The target is a VapB-type antitoxin from Acidianus.

Target sequence: MKIKIWKEWYDILLKLSKDKRTTLEELIKEIMKTKDCINLPRVNTSKKKEINLNLNYTEKEVLERIEKFLFCD

Starting antibody Fv, with the heavy and light chains each numbered sequentially: VH: EVQLVQSGAEVKKPGESLKISCKGSGYPFTDSNIGWVRQMPGKGLEWMGIINTRYSYARYSPSFQGQVTISADKSITTAYLQWSSLKASDTAMYYCARWPRGGDLYFDYWGQGTLVTVSS VL: DIVMTQTPLSSPVTLGQPASISCRSSQSLLNSDGNNYLSWLQQRPGQPPRLLIYKASNRDSGVPDRFSGSGAGTDFTLKISRVEAEDVGVYYCMQLYQLPLTFGGGTKVEIK

Co-folded model of the target and the binder:
Amino acid sequence: MKIKIWKEWYDILLKLSKDKRTTLEELIKEIMKTKDCINLPRVNTSKKKEINLNLNYTEKEVLERIEKFLFCD
Amino acid sequence: EVQLVQSGAEVKKPGESLKISCKGSGYPFTDSNIGWVRQMPGKGLEWMGIINTRYSYARYSPSFQGQVTISADKSITTAYLQWSSLKASDTAMYYCARWPRGGDLYFDYWGQGTLVTVSS
Amino acid sequence: DIVMTQTPLSSPVTLGQPASISCRSSQSLLNSDGNNYLSWLQQRPGQPPRLLIYKASNRDSGVPDRFSGSGAGTDFTLKISRVEAEDVGVYYCMQLYQLPLTFGGGTKVEIK
Repeated sequence: MKIKIWKEWYDILLKLSKDKRTTLEELIKEIMKTKDCINLPRVNTSKKKEINLNLNYTEKEVLERIEKFLFCD
Repeated sequence: EVQLVQSGAEVKKPGESLKISCKGSGYPFTDSNIGWVRQMPGKGLEWMGIINTRYSYARYSPSFQGQVTISADKSITTAYLQWSSLKASDTAMYYCARWPRGGDLYFDYWGQGTLVTVSS
Repeated sequence: DIVMTQTPLSSPVTLGQPASISCRSSQSLLNSDGNNYLSWLQQRPGQPPRLLIYKASNRDSGVPDRFSGSGAGTDFTLKISRVEAEDVGVYYCMQLYQLPLTFGGGTKVEIK
């Protein structure tokens, strides 16, 4: 599937995946299966980045879960 | 009791490096974020950045991005603020503060401060 | 960036009289969860900042009930019902709604 995600959110997730020595796709799979969060303050967003993921979720489901993971909404 | 204990005052010359510390105790260190705040002499408070201690992920104020490094060592429950090359304008009091996990957004505990003086 | 504007800059008060400090943000601090992410901090002379109020109106543990916070959206107020000598210091509002986190310029409370 293809999703459009804020570049600022993508950059956070990419760094986390590198620090965990995993791929972005595997990190997002793990995030989708859990309910924990890291409680970052909100960030200004400017532009979106398209990424391709092999997941069995809708774009809406993925984006909503990523937002909750990052910011503990 | 929750405590944030910072390293002692520093007197440095321009161009020198410095790493100051903030040791957390009395709580699960990886359950919180640690923020750093600068207070220049006679001035107000400025947020410098925050680090998530579980993931070692740091975010910086644009004013401080590239100027300092924020890090943590969870094995000794300590966060750090580091300069590679100090300037006289870095003379200030530096505070660390705890940001609790779980969706509440505030700094509930503050360190005692570390005075950094940079002069020739 | 969210600009935080505090008034007054200085508040000389007679002991036992009330003090009121205003904080205005350049955009709403109201989150989707219904909370306003605004804190009030006290900094006594020579001391670190101390949390007084979080989420606009909640007193932190151990803060005397003479301190109260109110307001929502962009307009917030800290009140001290009866100023005591130990209340001398600088008070800051701080928004924690959005990065970069930002402070008001501070209000000095002093006894006249």

All structures and binding changes described here are computed predictions, not laboratory measurements.

## Variant 1

How should the variant with heavy Y55L, heavy W99A and light L99V rank against the starting design?

Prediction: Below it. In the starting design, heavy Y55 rests against target L16, I38 and F69, heavy W99 hydrogen-bonds to the backbone of target N39, and both heavy W99 and light L99 lie against target P41. The variant cannot be placed reliably on the target. Shrinking these side chains plausibly removes useful packing, but no single mutation can be blamed.

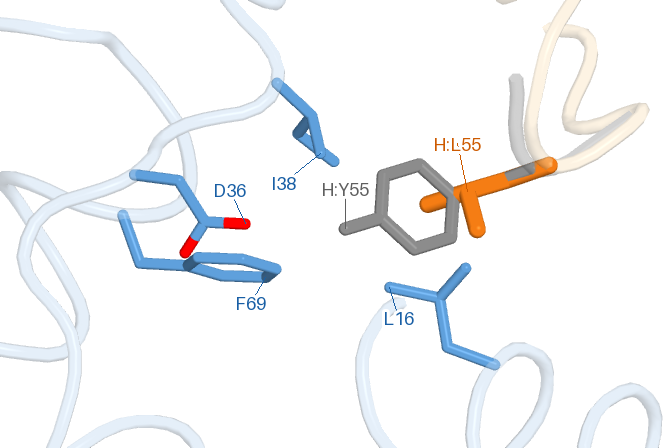
Heavy Y55L is overlaid on the earlier pose near target L16, I38 and F69, with the old side chain gray, the new one orange and target residues blue. The close-ups each come from a single predicted structure, whose polar contacts are dashed; a bond that most other predictions lack is treated as absent in the text.

## Variant 2

Is heavy R54Y expected to be beneficial, detrimental or neutral?

Prediction: Detrimental. Heavy R54 has no consistent contact with the target, and with tyrosine there the modelled complex becomes uncertain. The contacts do not explain the loss.

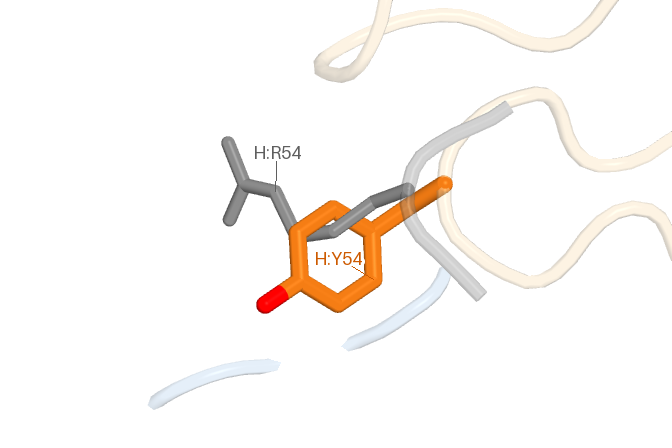
Heavy R54Y is shown with no target residue near enough to draw.

## Variant 3

What happens to predicted binding with heavy Y57R, heavy R101L and light L99Y?

Prediction: It likely goes down. Beforehand, heavy Y57 lies against target I12, K15 and L40, heavy R101 grazes target N39, and light L99 sits on target P41. No dependable arrangement emerges afterward. Arginine may be a poor match for hydrophobic residues and a positively charged lysine, though the other mutations could also contribute.

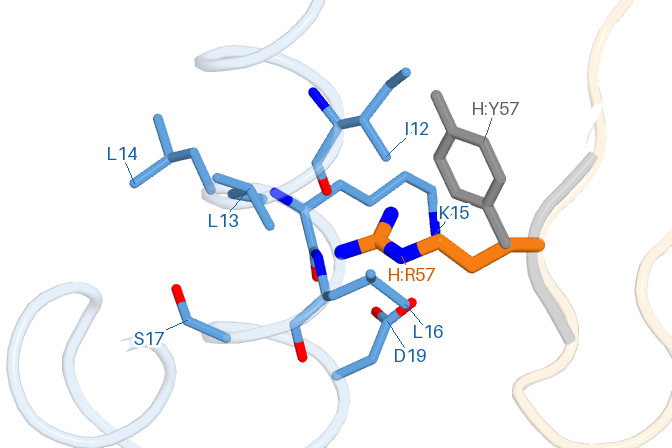
Heavy Y57R is overlaid on the earlier pose near target I12, K15, L16 and D19.

## Variant 4

What is the expected affinity change for heavy N52D, heavy S56T and light L99I together?

Prediction: None to speak of. Heavy D52 touches target I38 but lacks the asparagine's hydrogen bond to its backbone. Light I99 stays against target P41 while losing the backbone hydrogen bond with target R42, and heavy position 56 makes no lasting contact either way. Those bonds seem dispensable in this combination, but the mutations are not kept.

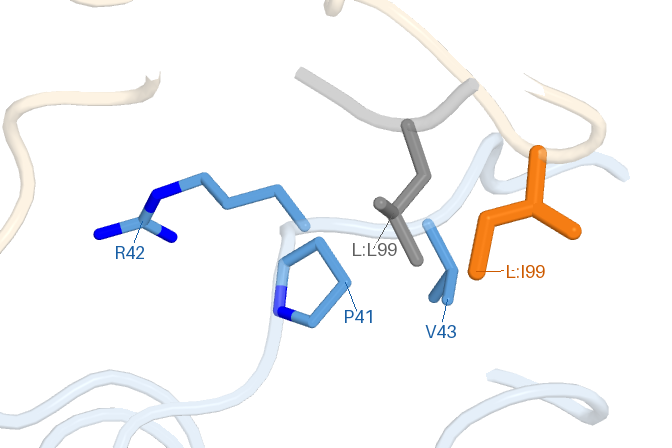
Light L99I is shown beside target P41, R42 and V43.

## Variant 5

Do heavy N33V, heavy G103L and light L101F reduce predicted affinity?

Prediction: Yes, it seems to decrease. Heavy N33 hydrogen-bonds to the backbone of target N39, which a valine side chain cannot do. Heavy G103 only brushes target N39 and C72, as light L101 does target P41. The lost polar group or the added bulk could be responsible, but the variant's placement is too uncertain to tell.

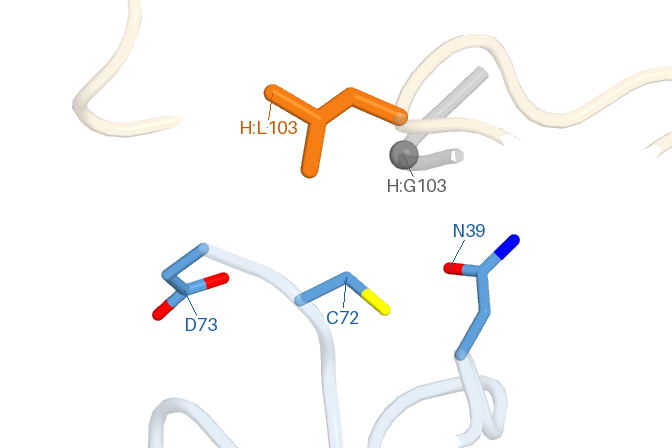
Heavy G103L is overlaid on the earlier pose near target N39, C72 and D73.

## Variant 6

How does predicted affinity respond to heavy R101G, heavy G103A and light L99H?

Prediction: It falls. Both original heavy residues skim target N39, while light L99 meets target P41 and pairs with the backbone of target R42. The variant has no well-defined binding geometry. Moving a glycine may change the shapes heavy CDR3 can adopt, and histidine may fit the proline less well than leucine does.

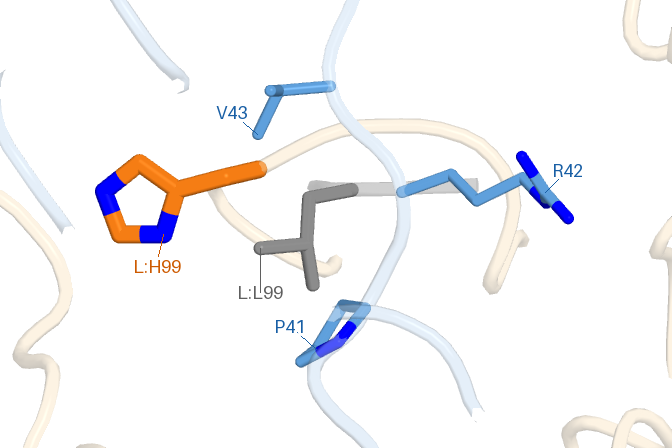
Light L99H is shown with target P41, R42 and V43.

## Variant 7

Where should heavy L105M, light L99G and light L101F place a variant relative to the running best?

Prediction: Below it. Heavy L105 and light L101 begin with marginal contacts to target N39 and P41, respectively. Glycine at light 99 removes a side chain that covers target P41 and may loosen the loop. That is a plausible cost, although the new contacts cannot be established and the mutations are not separated.

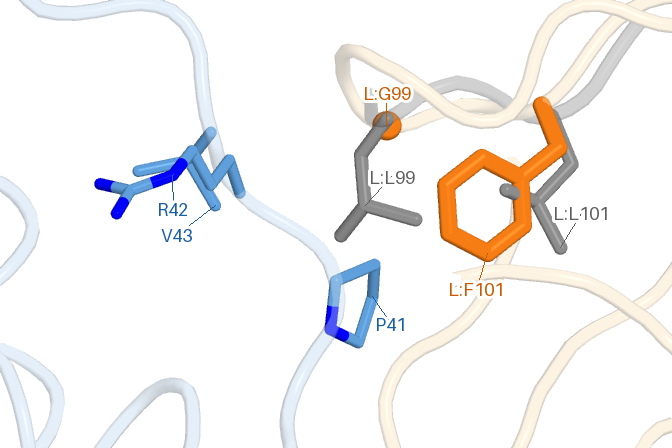
Light L99G and light L101F are shown near target P41, R42 and V43.

## Variant 8

Which label fits heavy G102K: beneficial, detrimental or neutral?

Prediction: Neutral. The glycine grazes target N39, and the lysine does little more, brushing target N39 and C72. Neighbouring heavy R101 gains a salt bridge with target D36 and a hydrogen bond to the backbone of target C37. Such polar contacts may only repay the cost of shedding water. The starting design remains the running best.

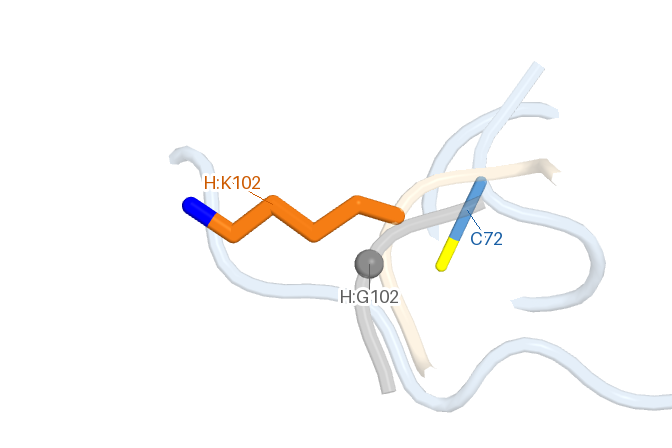
Heavy G102K is shown beside target C72.

## Variant 9

What happens to modelled binding with heavy P100R, light Q98V and light L99Q?

Prediction: It likely goes up, by a large margin. Light Q99 keeps leucine's packing against target P41 and its backbone pairing with target R42, while adding a hydrogen bond to the P41 backbone and contact with target V43. Light V98 trades a hydrogen bond to target N44 for packing against target V43 and N44.

Heavy R100 preserves the proline's backbone hydrogen bond to target N39, and heavy N33 gains a bond to the backbone of target I38. A closer fit of light CDR3 may explain the gain, though the credit belongs to the set. All three mutations enter the running best.

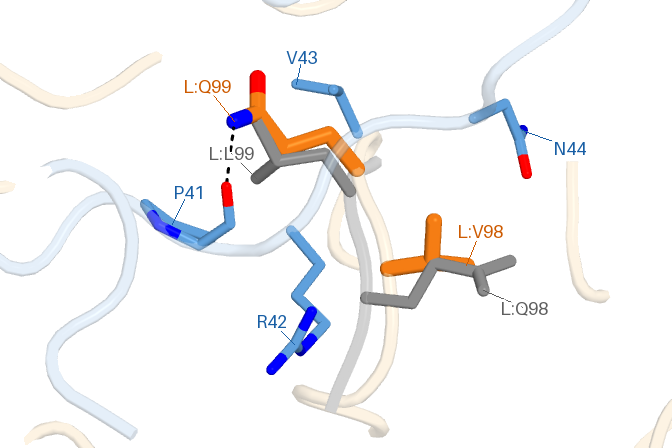
Light L99Q and light Q98V are shown along target P41, R42, V43 and N44.

## Variant 10

What affinity change is expected from heavy Y55G?

Prediction: A large decrease. In the running best, heavy Y55 leans on target I38 and F69. Glycine removes the ring, and the antibody no longer finds a convincing position. This suggests that covering this hydrophobic patch matters.

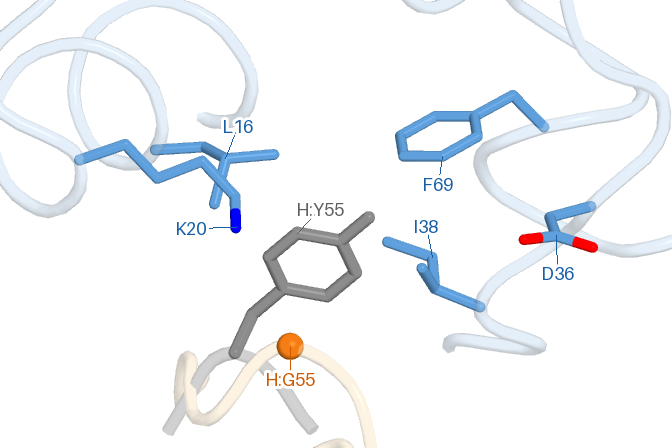
Heavy Y55G is shown near target L16, K20, I38 and F69.

## Variant 11

Do heavy G102H, light Y97K and light V98A lower computed affinity?

Prediction: Yes, it seems to drop sharply. Heavy G102 and light Y97 make only glancing contact with target N39 and R42, respectively, whereas light V98 fits against target V43 and N44. The variant's contacts are unresolved. Alanine may give up useful packing, and lysine may be repelled by target R42, but neither effect is isolated.

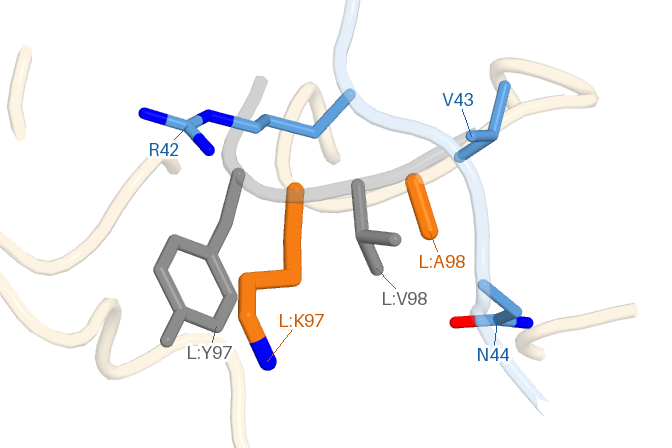
Light V98A and light Y97K are shown with target R42, V43 and N44.

## Variant 12

How does heavy W99R change predicted affinity?

Prediction: It falls. Arginine still hydrogen-bonds to the backbone of target N39, but tryptophan's packing against target P41 disappears. A donor alone therefore seems insufficient here, since the flat indole ring also offers a good surface for proline.

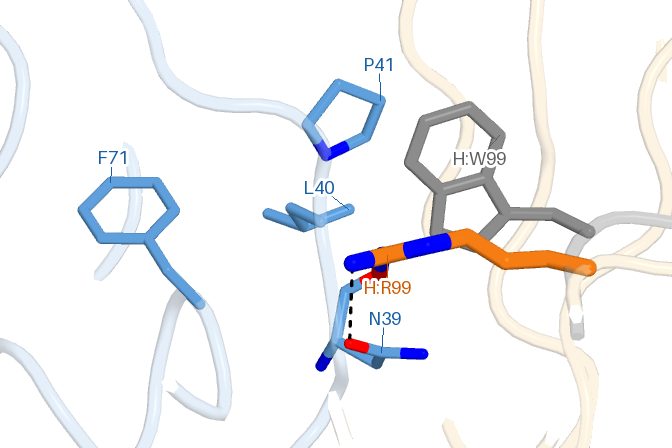
Heavy W99R is shown beside target N39, L40, P41 and F71.

## Variant 13

How should the heavy R59L variant rank against the running best?

Prediction: Level with it. Arginine lightly touches target I12, L40 and V43, while leucine settles against target L40. The hydrophobic pairing is chemically reasonable but brings no clear advantage, so heavy R59 stays.

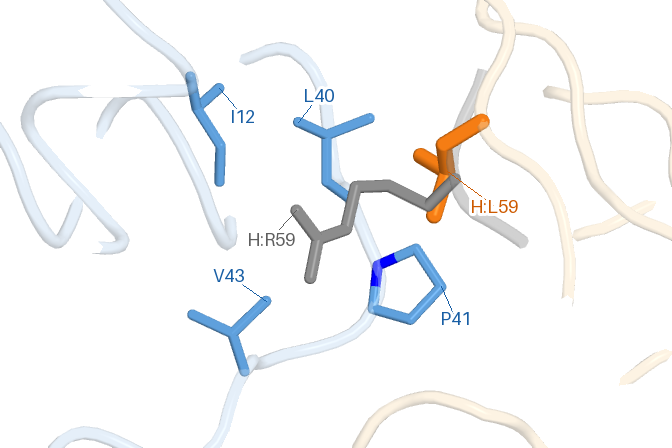
Heavy R59L is shown with target I12, L40, P41 and V43.

## Variant 14

Should light Q99V be labelled beneficial, detrimental or neutral?

Prediction: Detrimental. Valine retains the packing against target P41 and the backbone pairing with target R42. It loses the hydrogen bond to the P41 backbone and the contact with target V43, suggesting that glutamine's amide, its reach or both are useful.

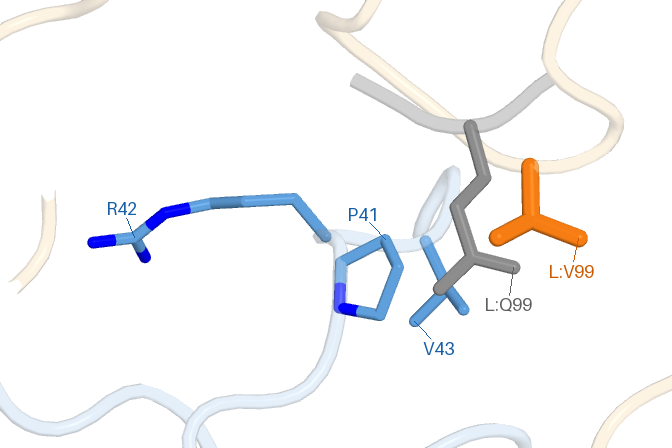
Light Q99V is shown beside target P41, R42 and V43.

## Variant 15

What happens to predicted binding with heavy R54Y, heavy Y55G and light D33N?

Prediction: It likely goes up. Heavy R54 merely grazes target D36, but Y54 nestles against target L16, K20, I38 and F69, taking over the patch that heavy Y55 vacates. Heavy G55 skims target L16 and D19, and light position 33 gains a faint contact with target D73. Heavy N52 exchanges its hydrogen bond to the backbone of target I38 for contact with target L40, while heavy R59 and W99 gain packing against target V43 and N39, respectively.

Each heavy mutation loses when tried alone, R54Y in the starting design and Y55G in variant 10. They may depend on each other, with glycine making room for the relocated ring, although a contribution from light D33N cannot be excluded. All three are carried forward.

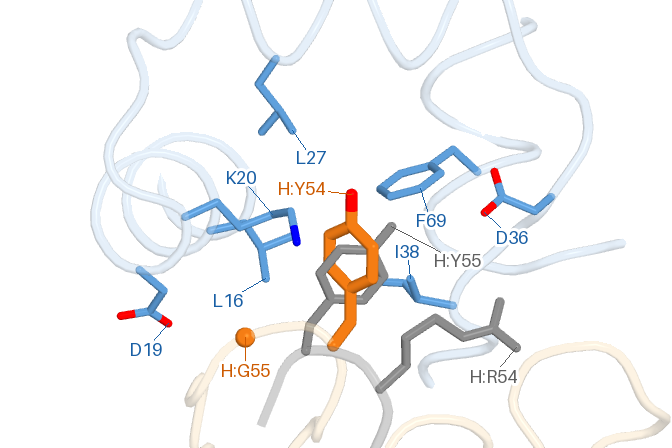
Heavy R54Y and heavy Y55G are shown near target L16, D19, K20, I38 and F69.

## Variant 16

What is the expected affinity change for heavy Y106R?

Prediction: An increase. Neither tyrosine nor arginine makes a persistent target contact here, so the contacts offer no explanation. An indirect effect on heavy CDR3 is possible. The mutation joins the running best.

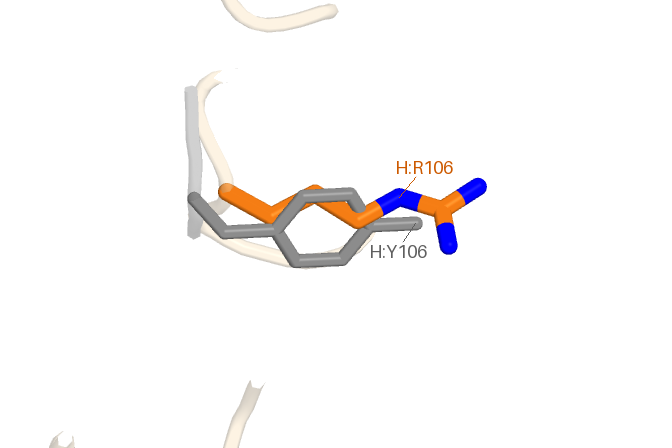
Heavy Y106R is shown with no target residue close enough to include.

## Variant 17

Do heavy R100Y, heavy G103L and heavy L105M weaken modelled binding?

Prediction: Yes, it seems to weaken greatly. In the running best, heavy R100 and G103 hydrogen-bond through their backbones to target N39, and heavy L105 rests on target P41. The variant yields no trustworthy arrangement. Backbone bonds depend on loop shape, which these replacements may disturb, though their separate effects are unknown.

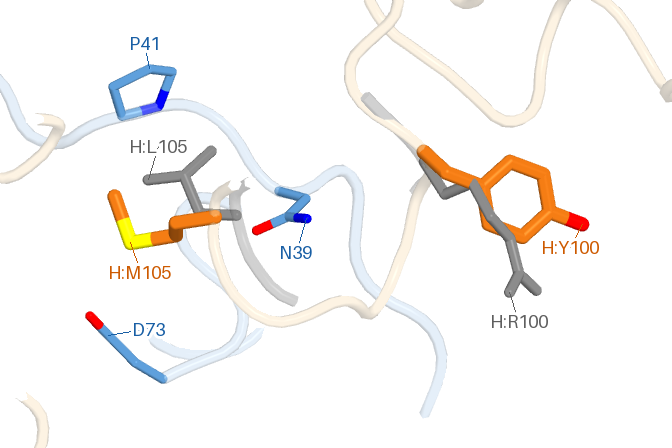
Heavy L105M and heavy R100Y are overlaid on the earlier pose near target N39, P41 and D73.

## Variant 18

What does light Q99L do to predicted affinity?

Prediction: It falls. Leucine contacts target P41 and V43 and keeps the backbone pairing with target R42, but its side chain cannot hydrogen-bond to the P41 backbone. Elsewhere, heavy I50 gains contact with target P41, light N33 bonds to target D73, and heavy R59 loses its packing against target V43. Together with light Q99V, this points to the value of the amide, and glutamine stays.

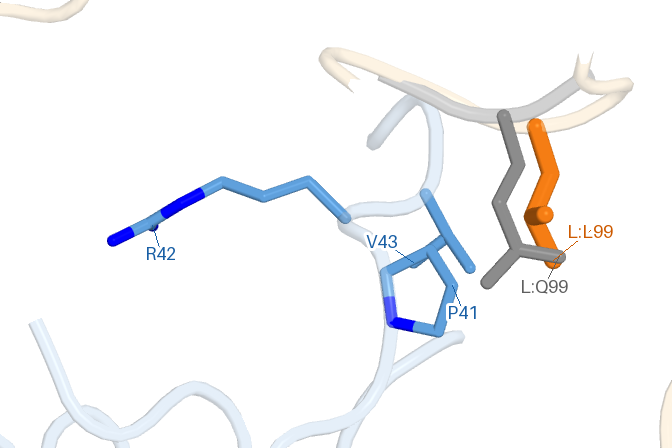
Light Q99L is shown with target P41, R42 and V43.

## What the predictions favor

The overall best is variant 16, carrying heavy R54Y, Y55G, P100R and Y106R with light D33N, Q98V and L99Q. Its predicted binding is far better than that of the starting design, and its interface is modelled with moderate confidence.

Final sequence: VH: EVQLVQSGAEVKKPGESLKISCKGSGYPFTDSNIGWVRQMPGKGLEWMGIINTYGSYARYSPSFQGQVTISADKSITTAYLQWSSLKASDTAMYYCARWRRGGDLRFDYWGQGTLVTVSS VL: DIVMTQTPLSSPVTLGQPASISCRSSQSLLNSNGNNYLSWLQQRPGQPPRLLIYKASNRDSGVPDRFSGSGAGTDFTLKISRVEAEDVGVYYCMQLYVQPLTFGGGTKVEIK

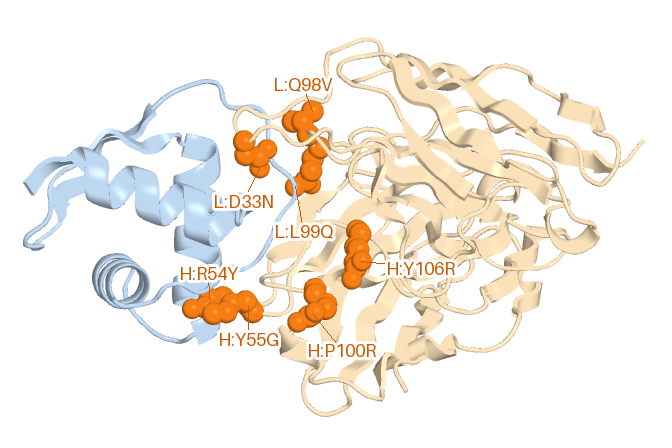
The final complex is shown with the target pale blue, the binder pale orange and side chains that differ from the start as orange spheres.

The predictions favor a binder that follows the target loop from I38 to N44, bonding to its backbone and surrounding P41. Heavy N33 supplies a polar amide, and heavy W99 combines a donor with an aromatic face. Light Q99 both packs and hydrogen-bonds, outperforming valine and leucine. Nonpolar heavy L105, light L101 and light V98 line the same stretch, while the backbones of heavy R100 and G103 hold target N39 and heavy R101 pairs with target D36.

They also favor aromatic cover for the neighbouring surface: heavy Y57 against target I12, K15 and L40, and a tyrosine against target L16, I38 and F69, which in the best design sits at heavy 54 with glycine at 55. Arginine is preferred to tyrosine at heavy 106, for reasons that remain unclear.

The predictions argue against stripping the ring from heavy 55 without supplying another, replacing heavy W99 with a donor that lacks its ring, or making light 99 purely hydrophobic. Enlarging heavy G103 also looks risky, although that evidence comes only from combined mutations.